# A nanobody against a HicB antitoxin, substitution by substitution

The surface in question combined β-strands, nearby loops and one side of a helix, with both charged and nonpolar side chains. It belonged to a type II toxin-antitoxin system HicB family antitoxin from Longimicrobium sp., possibly just one domain of the protein. All structures and binding effects here were computed, and however believable, none was measured.

Target sequence: MIYRDYTASYEFDADDGVLHGRVEGIRDIVTFEAERVEDLEREFQISVDVYLEHCARKGREPNRPGEQRKRAAS

Starting nanobody: QVQLVESGGGLVQAGGSLRLSCAASGRSLSTYNMGWFRQAPGKEREFVAVVEGFGGGTDYAHSVKGRFTISRDNAKNTVYLQMNSLKPEDTAVYYCAVARIWIRSGDADYWGQGTQVTVSS

A model of the two together, with the target as the first chain:
Amino acid sequence: MIYRDYTASYEFDADDGVLHGRVEGIRDIVTFEAERVEDLEREFQISVDVYLEHCARKGREPNRPGEQRKRAAS
Amino acid sequence: QVQLVESGGGLVQAGGSLRLSCAASGRSLSTYNMGWFRQAPGKEREFVAVVEGFGGGTDYAHSVKGRFTISRDNAKNTVYLQMNSLKPEDTAVYYCAVARIWIRSGDADYWGQGTQVTVSS
Repeated sequence: MIYRDYTASYEFDADDGVLHGRVEGIRDIVTFEAERVEDLEREFQISVDVYLEHCARKGREPNRPGEQRKRAAS
Repeated sequence: QVQLVESGGGLVQAGGSLRLSCAASGRSLSTYNMGWFRQAPGKEREFVAVVEGFGGGTDYAHSVKGRFTISRDNAKNTVYLQMNSLKPEDTAVYYCAVARIWIRSGDADYWGQGTQVTVSS
């Protein structure tokens, strides 16, 4: 899954009976869950949108895959 | 929906230890990241520690690494912060926080009321 340059992975949690998703490649923690595989993309997109809105509201630059290396090199 | 009940704050001498607890209730917490922020007088709220709901990974602010340990008890829906080798600069109101989206810069979905930790010299 790809959305606004973010990617995610997911796995099934047998204890809770849900799919757990995580946005990959960033230091912040952005997670989501879905009851069905067909809902994963929607929940992923919502979680990314909420993350970006939150960062903008706080005046903080969001983490993006690969961008942290460029800043560390400055 | 989610209710957070904090305990364990107080006054301690420098070099001492405290253990903060935060019991969460209301919903399944398996997907939630849980952790702590703190705010000292005149400063912005800052990240302290987090334990992930997915995979159980932990992370810490640089200023507390090696001294603080976060842990989670799924059976009790509780997160703990073991604070060792406390310093006067650790003095702050400590906030329990729970979020599906955890942002290190100082925000989360649900917040506890805060508990005062005072470290005297």

Numbering ran sequentially along each chain, not by an antibody scheme. Substitutions always refer to the nanobody. A script made each variant from the running best, initially the starting design, which had no reliably predicted binding position.

## Phe54Glu and Ser105Gly

Phe54Glu in CDR2 with Ser105Gly in CDR3 was disfavored by the calculation. An aromatic ring became an acid and CDR3 gained flexibility, but without a trustworthy complex no contact could explain the result.

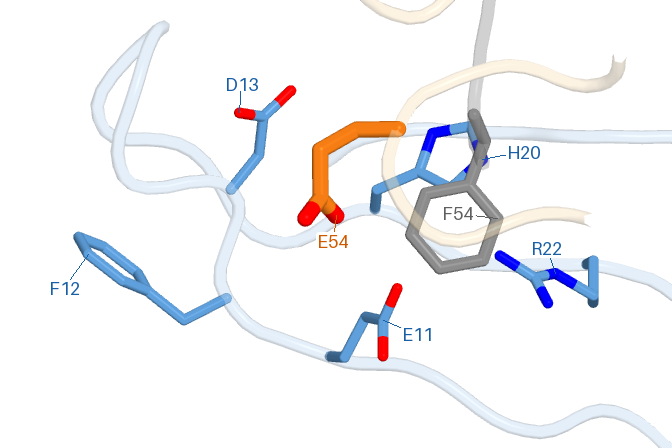
Phe54Glu near target Glu11, Asp13 and His20, with the old side chain gray, the new one orange and target residues blue. Only one of the repeated predictions is pictured each time, with dashes for its possible hydrogen bonds; the discussion ignores those that don't recur across predictions.

## Ser105Arg and Asp107Ile

Ser105Arg plus Asp107Ile scored below the starting design. Both made CDR3 more positive, and the nanobody's placement stayed uncertain.

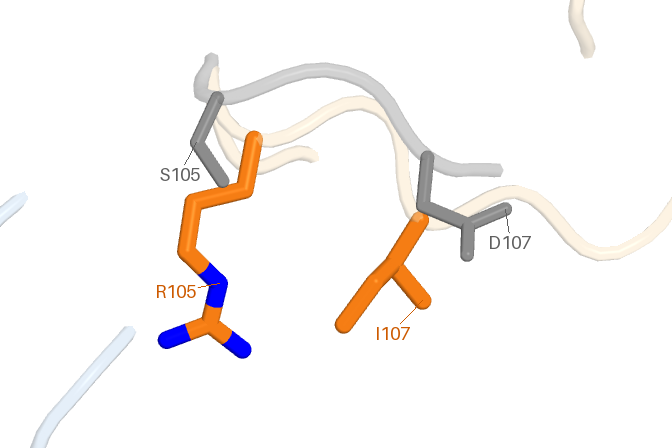
Ser105Arg and Asp107Ile, with the old binder overlaid on the new pose and no target residue near enough to draw.

## Arg100Lys, Ile103Gly and Gly106Ala

With Arg100Lys, Ile103Gly and Gly106Ala, predicted affinity fell. These kept a positive charge, removed a hydrophobic side chain and added a methyl group in CDR3, without producing a credible complex.

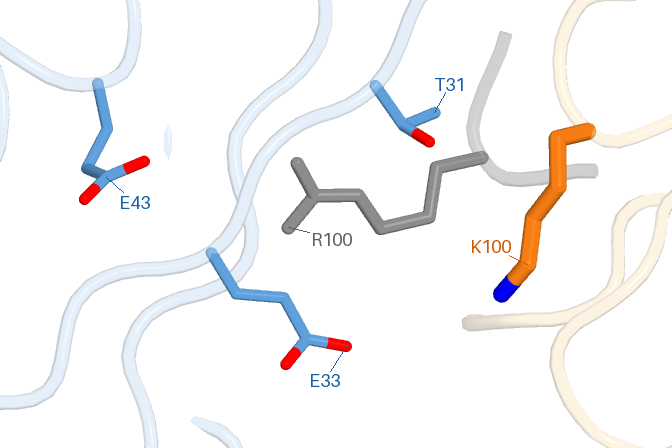
Arg100Lys beside target Thr31, Glu33 and Glu43.

## Trp102Asn and Ser105Trp

Trp102Asn and Ser105Trp together underperformed in silico. A tryptophan effectively moved along CDR3, but the binding mode remained unresolved.

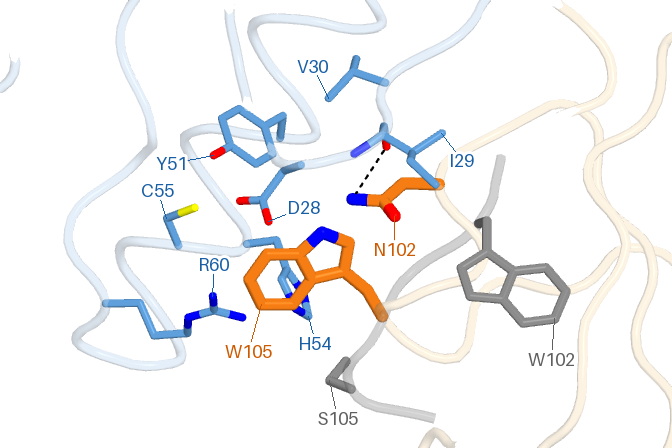
Trp102Asn and Ser105Trp near target Ile29, Tyr51 and His54, with the old binder overlaid on the new pose.

## Glu52Trp and Ile101Tyr

Glu52Trp with Ile101Tyr was computed to be unfavorable. Added aromatic bulk in CDR2 and CDR3 brought no dependable contacts to interpret.

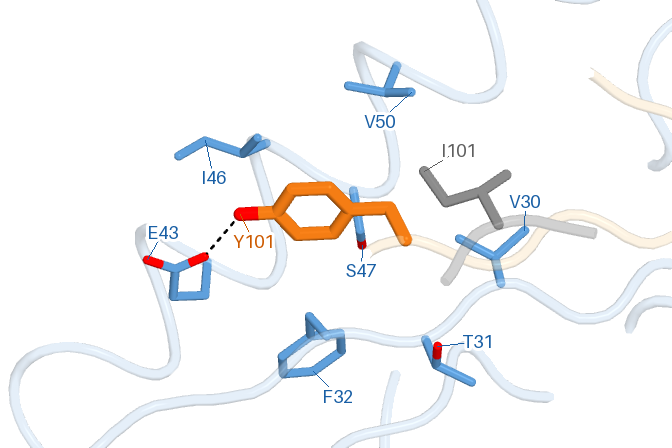
Ile101Tyr among target Val30, Phe32, Ile46 and Val50.

## Asn33Ser and Phe54Tyr

Asn33Ser and Phe54Tyr scored about level with the starting design, which was retained. These conservative changes in CDR1 and CDR2 left the docking unsettled.

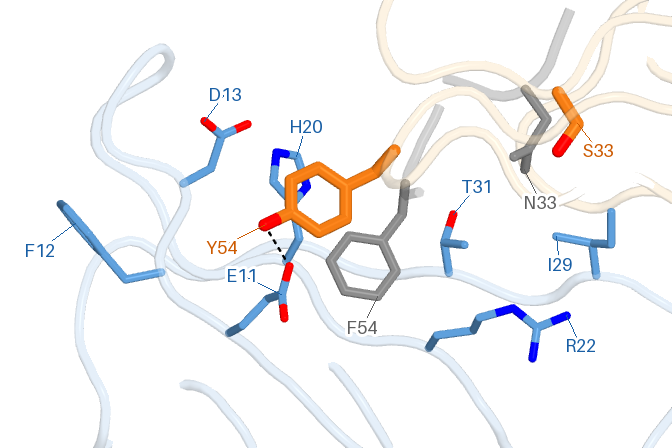
Asn33Ser and Phe54Tyr near target Glu11, His20, Arg22 and Thr31.

## Phe54Gln and Ile103Asn

The calculation disfavored Phe54Gln with Ile103Asn. Polar amides replaced hydrophobic groups in CDR2 and CDR3, although the model was too uncertain to show why that mattered.

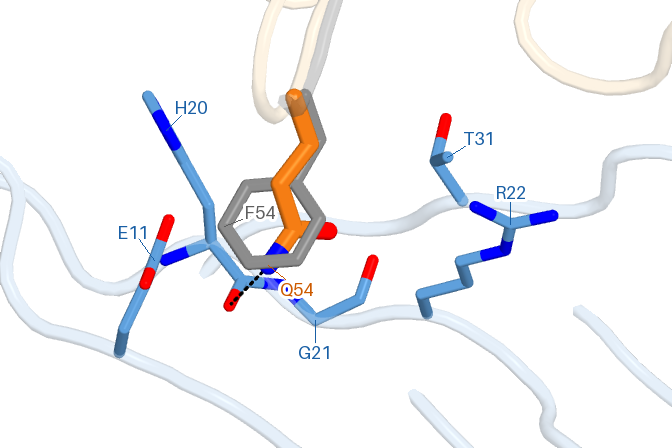
Phe54Gln beside target Glu11, His20 and Arg22.

## Ser30Glu and Arg104Asn

Ser30Glu in CDR1 and Arg104Asn in CDR3 lowered predicted affinity. The nanobody became more negative and still had no well-defined position.

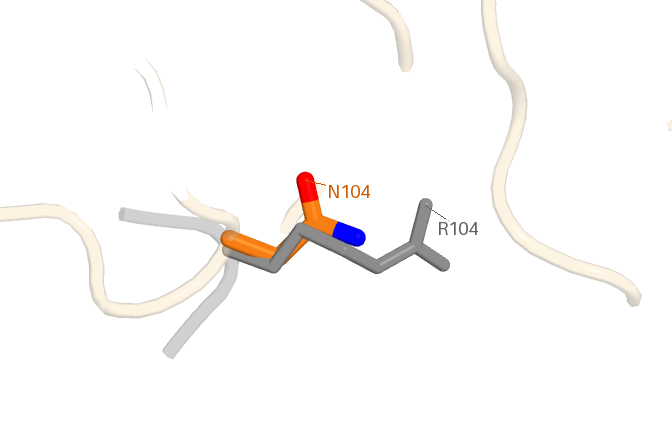
Arg104Asn, with the old binder overlaid on the new pose and no target residue within drawing range.

## Ile103Leu and Ser105Arg

Ile103Leu plus Ser105Arg scored below the running best. Reshaping a hydrophobic side chain and adding charge in CDR3 yielded no interpretable interface.

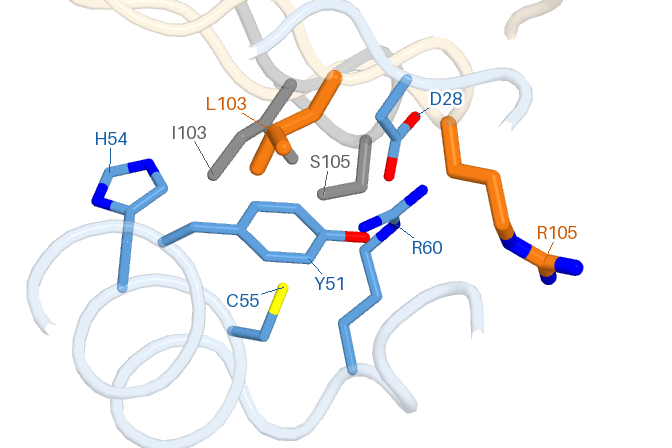
Ile103Leu and Ser105Arg near target Asp28, Tyr51, His54 and Arg60.

## Phe54Tyr and Ser105Leu

Phe54Tyr with Ser105Leu underperformed in silico. Tyr54 had earlier appeared in a neutral variant, hinting that Leu105 was responsible, but the accompanying substitutions differed and neither model was reliable.

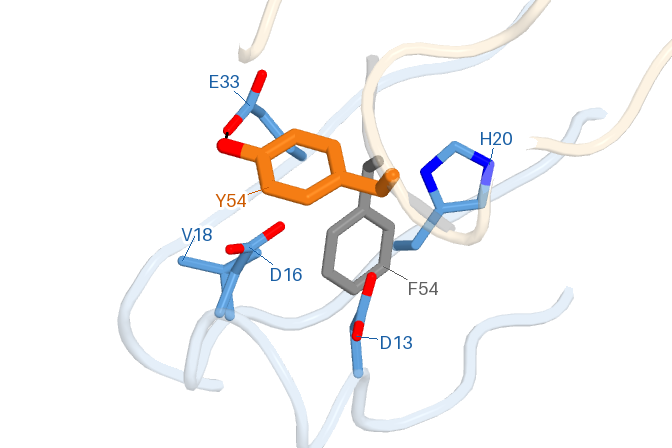
Phe54Tyr near target Asp13, His20 and Glu33, with the old binder overlaid on the new pose.

## Ser30Lys and Ala99Gly

Ser30Lys and Ala99Gly were favored by the calculation and became the running best. A credible complex now appeared, with Lys30 in CDR1 forming salt bridges to target Asp15 and Asp16, a natural match for that acidic loop. Gly99 made no lasting target contact, but may have let CDR3 adopt a better shape. The pair's contributions could not be separated.

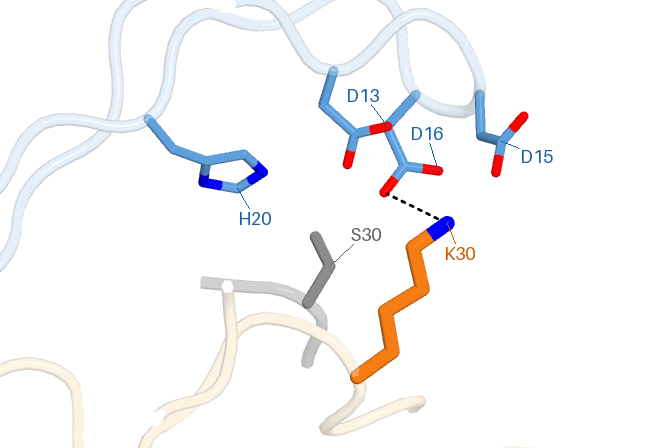
Ser30Lys beside target Asp13, Asp15, Asp16 and His20.

## Arg100Tyr and Ile101Trp

Predicted affinity fell with Arg100Tyr and Ile101Trp. In CDR3, Arg100 had paired its backbone with target Thr31 and formed a salt bridge with target Glu33, while Ile101 had rested against target Val30 and Val50. The variant lost its well-defined placement. Tyrosine could not supply the charge, and tryptophan may have been too large between strand and helix.

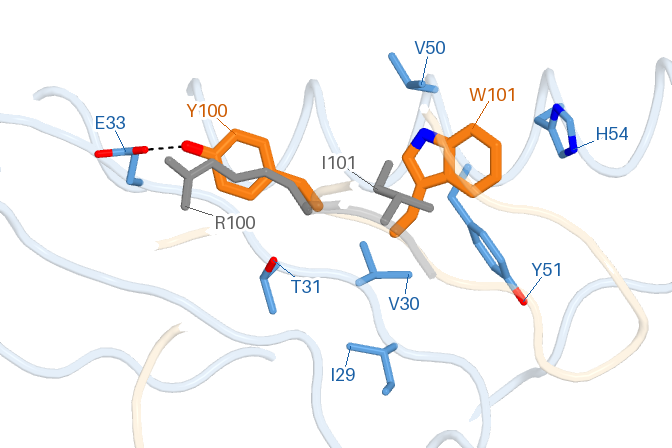
Arg100Tyr and Ile101Trp near target Val30, Thr31, Glu33 and Val50.

## Asn33Phe, Phe54Asn and Arg100Leu

Asn33Phe, Phe54Asn and Arg100Leu scored far below the running best. Asn33 had hydrogen-bonded to target Thr31, Phe54 had lain across target Glu11, Asp13 and His20, and Arg100 had engaged target Glu33. No reliable complex survived, plausibly because a polar group, a ring and a charge disappeared together.

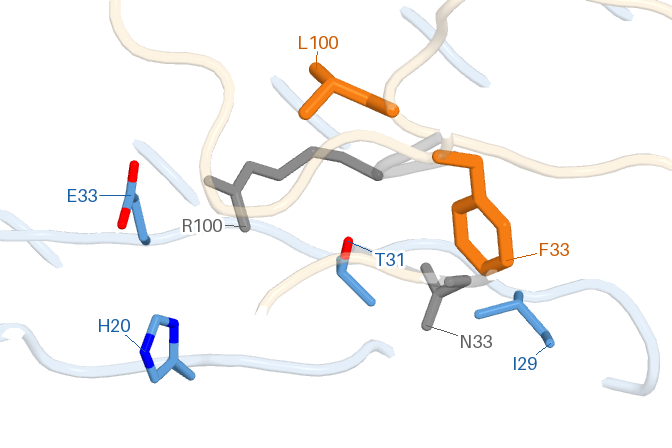
Arg100Leu and Asn33Phe near target His20, Ile29, Thr31 and Glu33.

## Arg104Lys and Asp107Leu

Arg104Lys with Asp107Leu left predicted affinity essentially unchanged and was not carried forward. Lys104 kept the backbone hydrogen bond to target Asp28 but lost arginine's packing and like-charge proximity to target Arg27. Leu107 still touched target His54, without aspartate's hydrogen bond. Relief from repulsion may have offset the lost contacts.

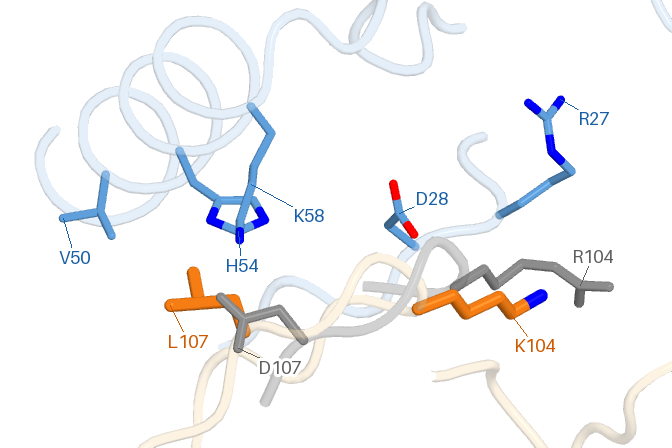
Arg104Lys and Asp107Leu near target Arg27, Asp28, His54 and Lys58.

## Arg100Lys, Trp102Phe and Arg104Tyr

Arg100Lys, Trp102Phe and Arg104Tyr outperformed the running best in silico by a wide margin and were carried forward. Lys100 preserved the bonds to target Thr31 and the salt bridge to target Glu33. Phe102, like tryptophan, packed against target Ile29 and paired with its backbone.

Tyr104 kept the backbone bond to target Asp28 and spread across target Arg27, Asp28 and Ile29. A neutral ring beside an arginine could offer packing without repulsion, an attractive explanation, although no variant isolated it.

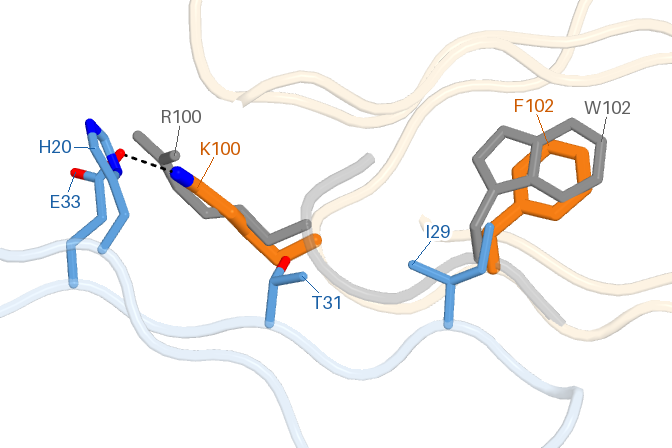
Arg100Lys and Trp102Phe near target His20, Ile29, Thr31 and Glu33.

## Asn33Tyr and Asp107Ser

Asn33Tyr with Asp107Ser was computed to be strongly unfavorable. Tyr33 kept asparagine's contact with target Ile29 and hydrogen-bonded to target Arg22, but now only packed against target Thr31, losing the hydrogen bond there. Ser107 retained aspartate's contacts with target His54, without the charge. Nanobody Ile101 also lost target Tyr51, suggesting that the larger ring may have shifted the interface.

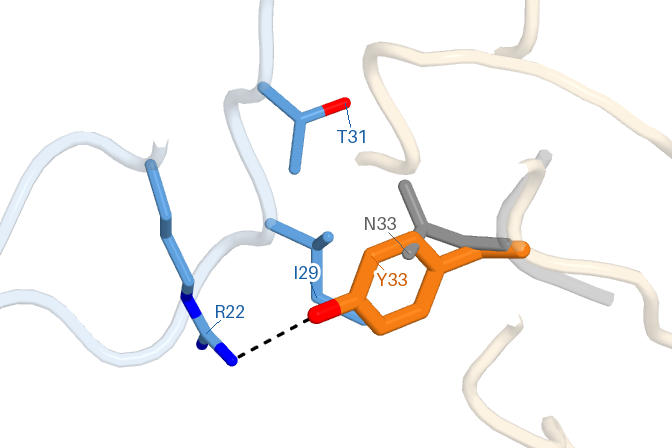
Asn33Tyr beside target Arg22, Ile29 and Thr31.

## Phe54Tyr and Asp59Trp

Predicted affinity dropped sharply with Phe54Tyr and Asp59Trp, both in CDR2. Tyr54 kept target Asp13 and His20 but traded Glu11 for Val18 and Glu33. Asp59 had only grazed target Arg27 and Arg71, whereas Trp59 lay against the target's terminal Arg71, Ala72 and Ala73.

Meanwhile, nanobody Thr31 lost target His20, and nanobody Tyr104 lost its packing on target Asp28 and Ile29. The new contacts seemed to come at the expense of the existing fit.

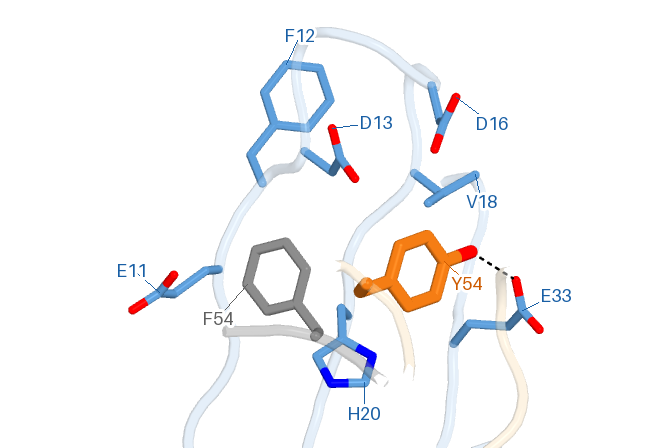
Phe54Tyr among target Glu11, Asp13, Val18, His20 and Glu33.

## Lys100Arg and Ile103Pro

Lys100Arg and Ile103Pro were disfavored by the calculation. Arg100 retained lysine's interactions and added packing on target Glu33. Ile103 had touched target Asp28, Tyr51 and His54, but Pro103 reached only Asp28, and nanobody Phe102 stopped packing on target Ile29. Proline, which constrains the backbone, was the likelier culprit.

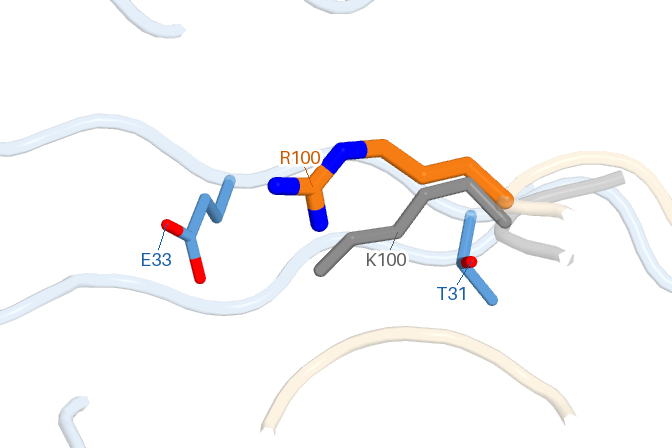
Lys100Arg beside target Thr31 and Glu33.

## Lys30Ser and Ile103Thr

Lys30Ser with Ile103Thr scored above the running best and replaced it. The restored Ser30 exchanged a salt bridge to target Asp16 for a hydrogen bond, and nanobody Thr31 shifted from target His20 to Asp16. Thr103, branched like isoleucine but smaller and more polar, kept target Asp28 and Tyr51 while losing His54.

Nanobody Phe102 and Tyr104 also stopped packing on target Ile29, so the contacts did not readily explain the gain. Lys30 was evidently dispensable here, hinting that Gly99 had mattered earlier.

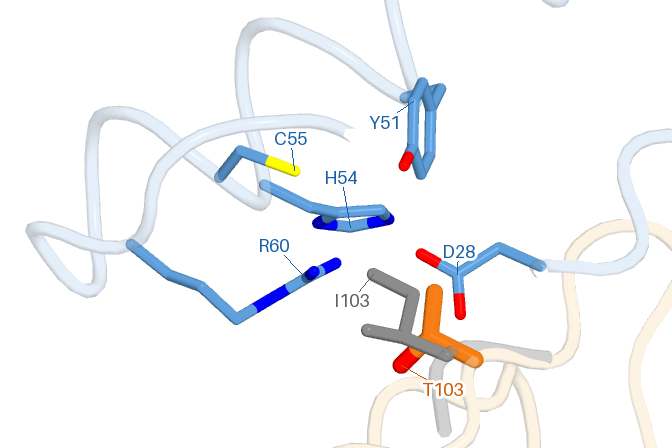
Ile103Thr near target Asp28, Tyr51, His54 and Arg60.

## What this target wants from a binder

The last variant was the overall best, scoring far above the start with a confidently modelled interface. It retained Ala99Gly, Arg100Lys, Trp102Phe, Ile103Thr and Arg104Tyr.

Final nanobody: QVQLVESGGGLVQAGGSLRLSCAASGRSLSTYNMGWFRQAPGKEREFVAVVEGFGGGTDYAHSVKGRFTISRDNAKNTVYLQMNSLKPEDTAVYYCAVGKIFTYSGDADYWGQGTQVTVSS

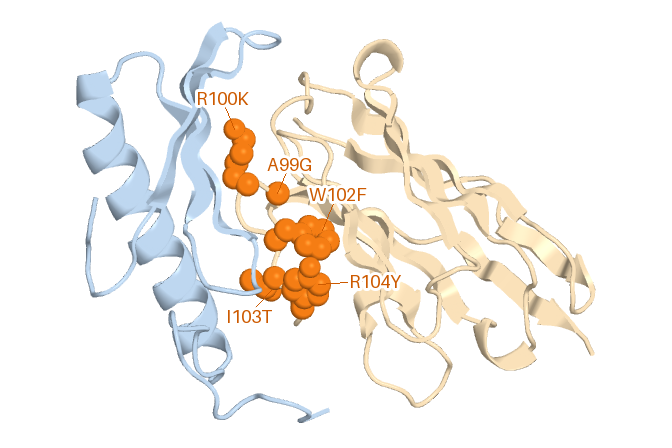
The final complex, with the target pale blue, the nanobody pale orange and side chains differing from the start as orange spheres.

The predictions favored a CDR3 that paired its backbone with target Ile29 and Thr31, preceded by glycine at 99. Its preferred side chains were a positive charge at 100 for target Glu33, isoleucine at 101 against target Val30, Val50 and Tyr51, and phenylalanine at 102. A modest branched residue at 103 reached target Tyr51, and a neutral aromatic at 104 covered target Arg27 and Asp28. Farther along, nanobody Ser105 hydrogen-bonded to target Arg60, Gly106 made a backbone bond with target Lys58, and Asp107 formed salt bridges to both.

In the other loops, the models favored small polar residues at 30 and 33, facing target Asp16 and Thr31 respectively. Nanobody Val50 packed against target Ile29, Glu52 paired with target Arg22, and Phe54 covered target Glu11, Asp13 and His20.

The calculations argued against large aromatics at nanobody positions 33, 59 and 101, loss of charge at 100, proline at 103, and small polar or acidic replacements for Phe54. Because every variant combined substitutions, these preferences remained inferences about predicted binding.